The target was ribosome hibernation promoting factor from a Verrucomicrobiales bacterium.

Target sequence: MKLVLSTHKVTLSSALKSHVRHCIEKLDHQETHALKAFVNLERDHTGGSDRKYACTMKIALPGQNVVARDSESDLYAAIDLVTKKIQSQLRKRHNKFKAKNHKQAATAKRALRTMAA

Starting nanobody, numbered sequentially along the chain: QVQLVESGGGLVQAGGSLRLSCAASGNINDISIMGWYRQTPGSQRELVATIFGIGYGGAGNTNYVDSVKGRFTISGDNAKNTVYLQMSSLKPEDTAVYYCNLDQWDEETPERYDYWGQGTQVTVSS

Computed backbone of the complex, before any changes:
Amino acid sequence: MKLVLSTHKVTLSSALKSHVRHCIEKLDHQETHALKAFVNLERDHTGGSDRKYACTMKIALPGQNVVARDSESDLYAAIDLVTKKIQSQLRKRHNKFKAKNHKQAATAKRALRTMAA
Amino acid sequence: QVQLVESGGGLVQAGGSLRLSCAASGNINDISIMGWYRQTPGSQRELVATIFGIGYGGAGNTNYVDSVKGRFTISGDNAKNTVYLQMSSLKPEDTAVYYCNLDQWDEETPERYDYWGQGTQVTVSS
Repeated sequence: MKLVLSTHKVTLSSALKSHVRHCIEKLDHQETHALKAFVNLERDHTGGSDRKYACTMKIALPGQNVVARDSESDLYAAIDLVTKKIQSQLRKRHNKFKAKNHKQAATAKRALRTMAA
Repeated sequence: QVQLVESGGGLVQAGGSLRLSCAASGNINDISIMGWYRQTPGSQRELVATIFGIGYGGAGNTNYVDSVKGRFTISGDNAKNTVYLQMSSLKPEDTAVYYCNLDQWDEETPERYDYWGQGTQVTVSS
């Protein structure tokens, strides 16, 4: 999936970029229909020391996108927390999709049995 | 471009309530942050409350300055692209010009856009 990474008042080191790419790769493996990821990393100058860094993440999907934002005192912790929130939303989305497909498949199977009779 | 229109300000007695509204127009994405700031003469503009994801089904993460926690509530209506600030138990020190803010990232480039309303006066009499 395509990644757009933006920063504000955060130095984008190779280590930081690699960590973001690693998180996006985990999401890509979890959701094969993902089209694009947007990640923003910023220093929150209005918050206290426990919310110094913020991460915003969006995963573009067919239909409804999944988004999350959170803040932590450590930037890597903020990225990890937001990644976990996205993973949770993807699991919920996948579970709803599986339930819909089961209902559609059951209806189609019943219709085929009726026609064969 | 985005335009922000505030309403709901006015004069109210201490202990009273007001509800501010901010209607946003234009292209607003689901990774935007909307909020309210306030300013008194001679001071810097101060954060009051923010809400993330107004266009994302009310799953917004809200944040408040300590002085308004328990008295003010920020909420959004994604169908109307509108955020509200419900202000209760108002005190004279809440007197200020209140500004609506939209902070929005371009999804295709690393650009950030910051939009402000013209402000609405809130005056709390003792």

All structures and outcomes here were computed rather than measured.

## Y56H/T109D

In the binder's CDR2, Y56 lay against target V66, V67 and Q89, hydrogen-bonding to Q89, while T109 in CDR3 grazed target V4. Predicted affinity for Y56H/T109D fell sharply. The variant could not be placed reliably, so its contacts offered no explanation, and the starting design remained the template for further substitutions.

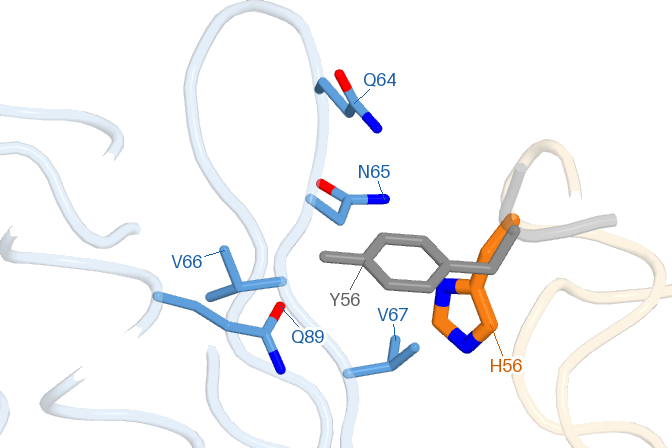
Y56H overlaid on the template's pose near target V66, V67 and Q89, with the old side chain gray, the new one orange and target residues blue. Each close-up shows one of several predicted models, with close polar atoms joined by dashes; the description keeps to bonds found in a majority of the models.

## I33R/F52I

Binder I33 in CDR1 touched target R69, and F52 in CDR2 covered target T56, V67, A68 and R69. The I33R/F52I variant showed reduced predicted binding. No dependable pose emerged; repulsion from R69 and loss of the aromatic ring were both plausible causes.

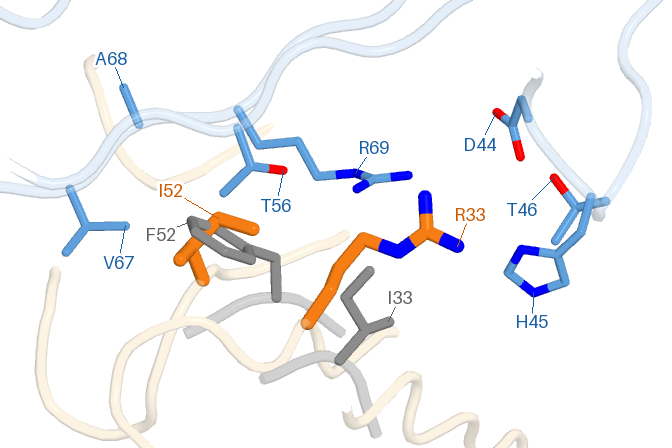
I33R/F52I near target T56, V67, A68 and R69.

## P110G

P110 in CDR3 rested on S6, in a target strand. Grafting P110G onto the template improved its modelled grip, and the substitution was carried forward. G110 made a backbone hydrogen bond to S6, and binder D103 no longer sat near the like-charged target E42. Removing the proline ring probably freed the backbone to meet the serine.

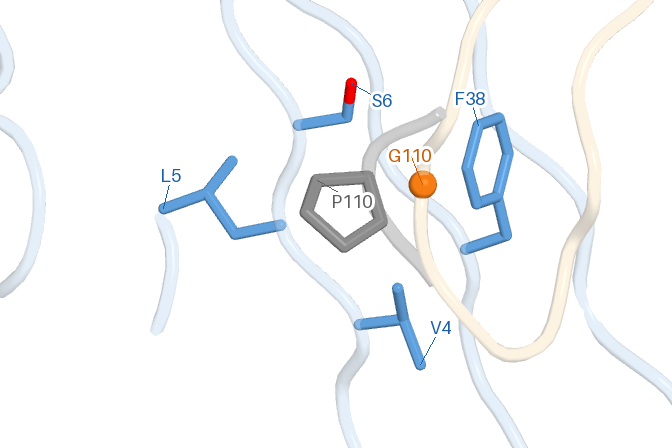
P110G beside target V4, L5, S6 and F38.

## I33L/G55N/E108D

Binder I33 contacted target R69, G55 in CDR2 had no consistent partner, and E108 in CDR3 formed salt bridges with target K2 and K36. I33L/G55N/E108D was predicted to engage the target more strongly than the template, and replaced it. L33 still touched R69, N55 found no steady partner, and D108 kept only the K36 bridge. Binder E107 gained a bridge to K36 and contact with target F38. The shorter acid may have let its neighbor settle in, though no substitution could be credited alone.

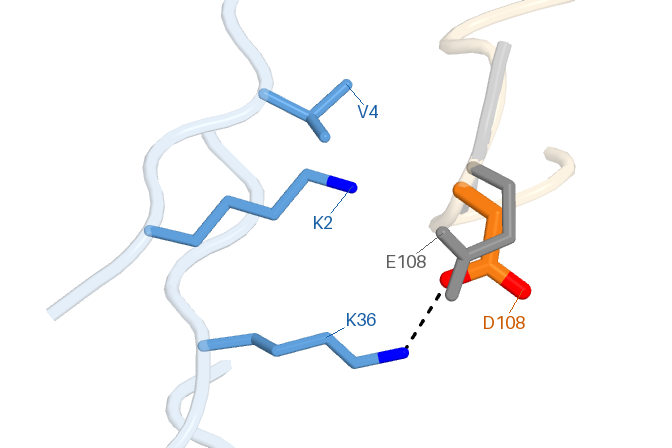
E108D with target K2, V4 and K36.

## D30R

D30 in CDR1 lay against target K58 and formed a salt bridge with it. The computed verdict on D30R was greatly reduced binding. There was no trustworthy pose, but reversing the charge presumably turned attraction to the lysine into repulsion.

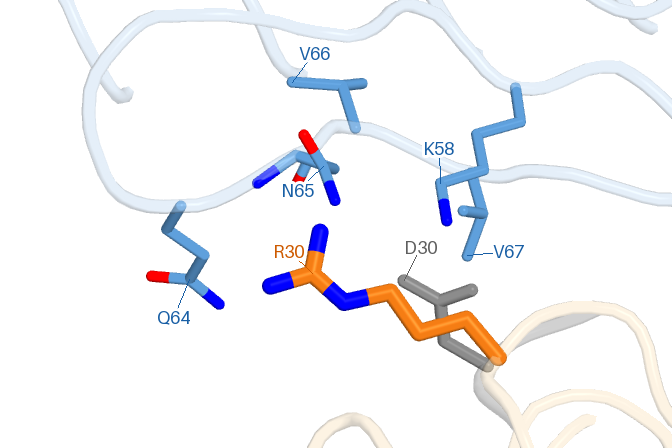
D30R overlaid on the template's pose near target K58, N65 and V67.

## Y56A/D103V

Binder Y56 still contacted target V66, V67 and Q89, whereas D103 in CDR3 had no stable contact. Predicted affinity for Y56A/D103V went up, making it the template. A56 only brushed target Q64 and V67, V103 had no steady partner, and target T56 now met binder W105 instead of I31. The tyrosine's contacts were evidently dispensable here. Removing an acid once close to target E42 may have helped, but the contacts did not clearly explain the gain.

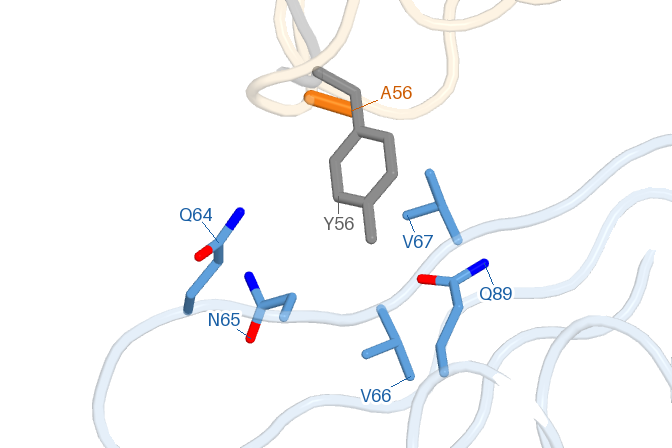
Y56A near target Q64, V66, V67 and Q89.

## F52L/R112I

Binder F52 sat on the target patch around V67, while R112 in CDR3 leaned on target H8 and paired with E42. The F52L/R112I variant showed much weaker predicted binding. Both replacements kept their packing partners, but the E42 salt bridge vanished. Among other shifts, binder E107 lost target K36 and binder W105 gained a hydrogen bond to target N40. The lost charge pairs probably mattered, although the smaller leucine could have contributed.

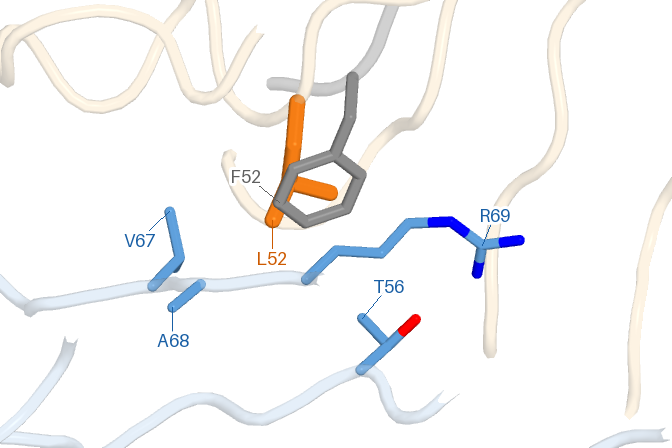
F52L against target T56, V67, A68 and R69.

## R112Q

Here binder R112, the partner of target H8 and E42, changed alone. Introducing R112Q loosened the template's modelled grip. Glutamine merely skimmed target H8 and N40, and binder framework residues Y37 and L47 lost contact with target T46. A neutral polar group apparently could not replace arginine's reach and charge.

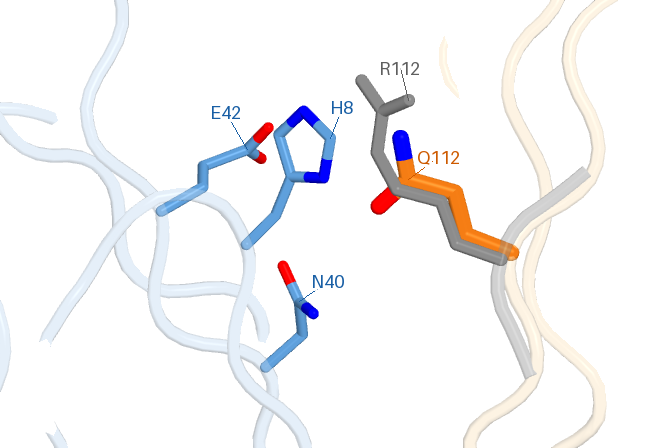
R112Q with target H8, N40 and E42.

## D30N/E107D/T109H

Binder D30 paired with target K58, E107 bridged target K36 and K58 while lying on F38, and T109 grazed target V4. D30N/E107D/T109H was predicted to engage less strongly than the template. N30 made only glancing contacts, D107 kept F38 and K58 but lost K36, and H109 remained peripheral. Binder G110 also lost its hydrogen bond to target S6. Poorer pairing with the lysines seemed a likely cause.

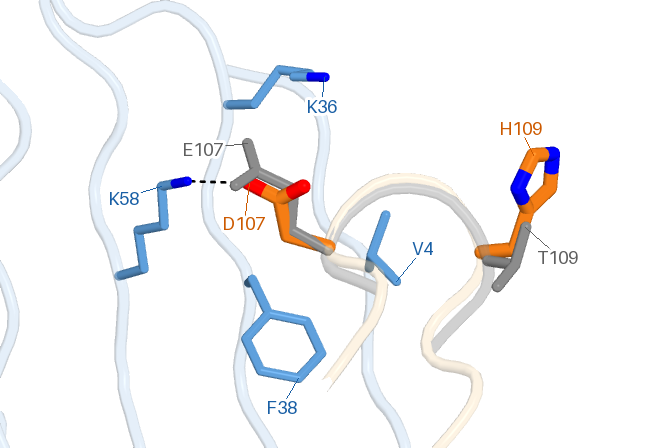
E107D and T109H with target V4, K36, F38 and K58.

## I31T/E107V/R112S

I31 in CDR1 nestled among target F38, K58 and V67, while binder E107 bridged the two lysines and R112 held target H8 and E42. The computed verdict on I31T/E107V/R112S was a large loss of binding. T31 retained only K58, V107 touched F38 and K58 without salt bridges, and S112 had no lasting contact. Hydrophobic and ionic losses probably added up.

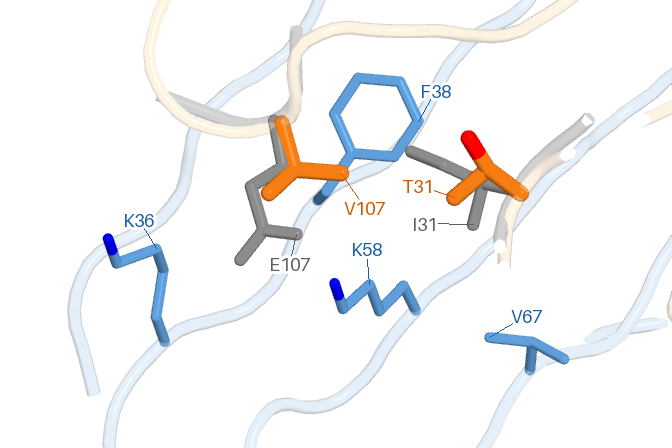
I31T and E107V with target K36, F38, K58 and V67.

## D30N/D108E

Binder D30 and D108 formed salt bridges with target K58 and K36, respectively. Predicted affinity for D30N/D108E went down. N30 offered K58 only a hydrogen bond, and although E108 held K36, binder E107 lost it. This mirrored the gain by E107 that had accompanied E108D, but neutralizing position 30 could equally have explained the decline.

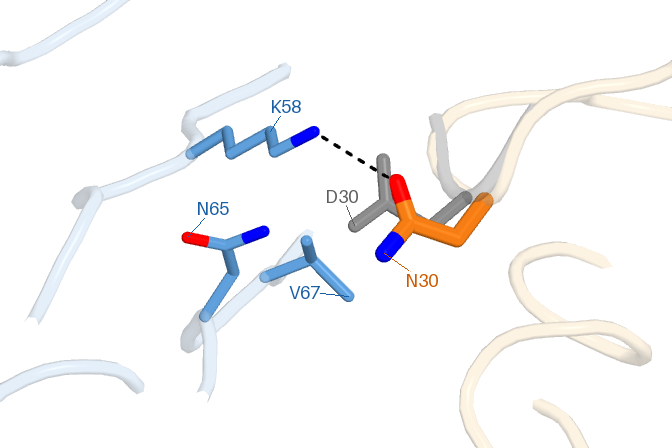
D30N near target K58, N65 and V67.

## R112F

The template's R112 combined contact with target H8 and a salt bridge to E42. The R112F variant showed severely reduced binding in the prediction. Its placement was uncertain, but like every other replacement tried here, phenylalanine lacked a positive charge for E42, which suggested that bulk was not enough.

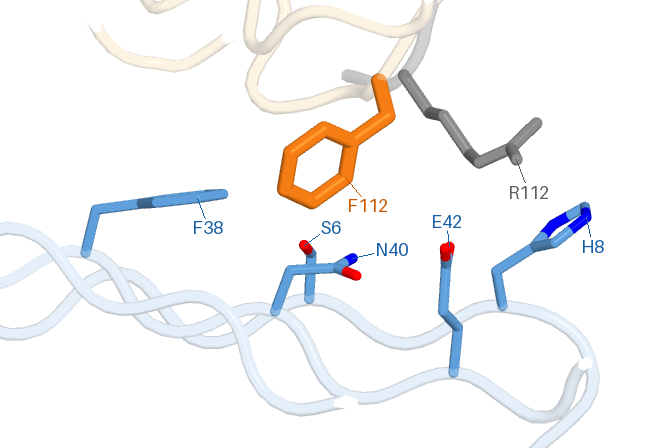
R112F overlaid on the template's pose near target H8, N40 and E42.

## D108G

Binder D108 paired with target K36. Grafting D108G onto the template left its modelled grip about the same, and the aspartate was retained. G108 just brushed target V4, and the K36 bridges from both binder positions 107 and 108 disappeared. Those bridges may have been worth little, or glycine's flexibility may have offset their loss.

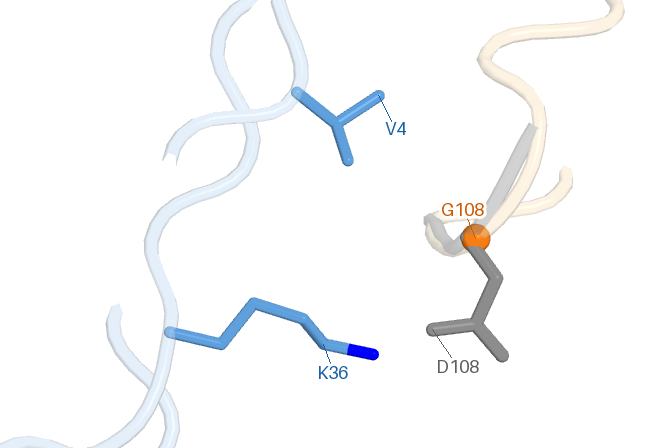
D108G beside target V4 and K36.

## F52R

Binder F52 spread its ring across target T56, V67, A68 and R69. The F52R variant was predicted to engage far less strongly than the template. No reliable pose was found; a positive charge probably suited neither the largely nonpolar patch nor the adjoining R69.

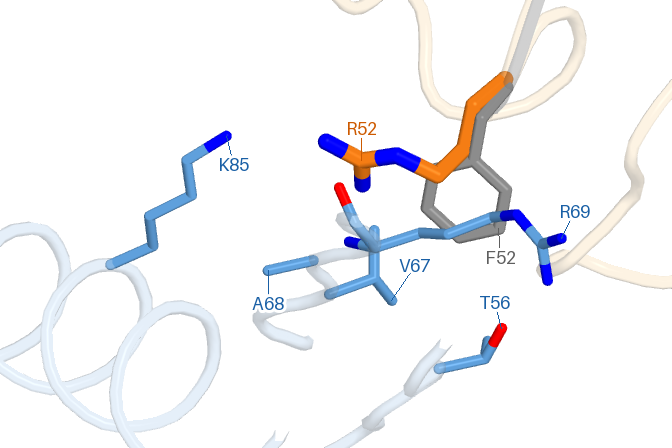
F52R overlaid on the template's pose near target T56, V67, R69 and K85.

## F52Y/G110N

Binder F52 occupied that same patch, and the G110 backbone hydrogen-bonded to target S6. The computed verdict on F52Y/G110N was much poorer binding. The complex could not be modelled with confidence. The added hydroxyl might have crowded the patch, or asparagine might have disfavored the loop shape that glycine allowed.

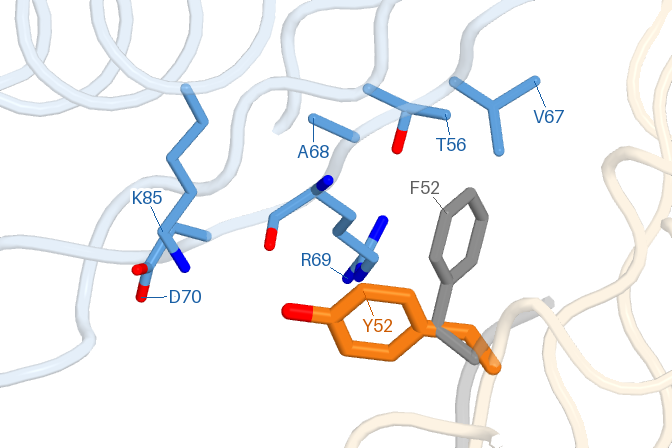
F52Y overlaid on the template's pose near target T56, V67, A68 and R69.

## The final design

The best design carried I33L/G55N/Y56A/D103V/E108D/P110G. It had a confidently modelled interface and was predicted to bind far better than the starting nanobody.

Final sequence: QVQLVESGGGLVQAGGSLRLSCAASGNINDISLMGWYRQTPGSQRELVATIFGINAGGAGNTNYVDSVKGRFTISGDNAKNTVYLQMSSLKPEDTAVYYCNLVQWDEDTGERYDYWGQGTQVTVSS

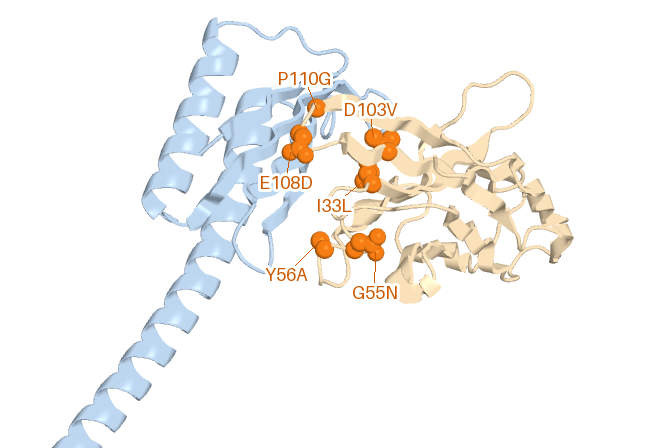
The final complex, with the target pale blue, the binder pale orange and side chains differing from the start as orange spheres.

## What the target wants

The predictions favored a binder with three well-matched side chains: arginine at 112 for target H8 and E42, aspartate at 30 for target K58, and phenylalanine at 52 for the strand surface around target V67. They also favored glycine over proline at 110, where the backbone met target S6.

Around these, the favored design set hydrophobic I31 and W105 against target F38, L33 against target R69, and the long acid E107 between target K36 and K58. Framework Y37 and L47 met target T46, while N61 and N63 hydrogen-bonded to the target's R69 backbone and R51, respectively. None of these supporting positions was tested alone. A large side chain at binder position 56 and an acid at 108 appeared optional.

The predictions argued against removing the positive charge at binder position 112, neutralizing or reversing the charge at 30, and putting arginine at 52. Milder replacements of F52 also fared poorly, though always alongside another substitution.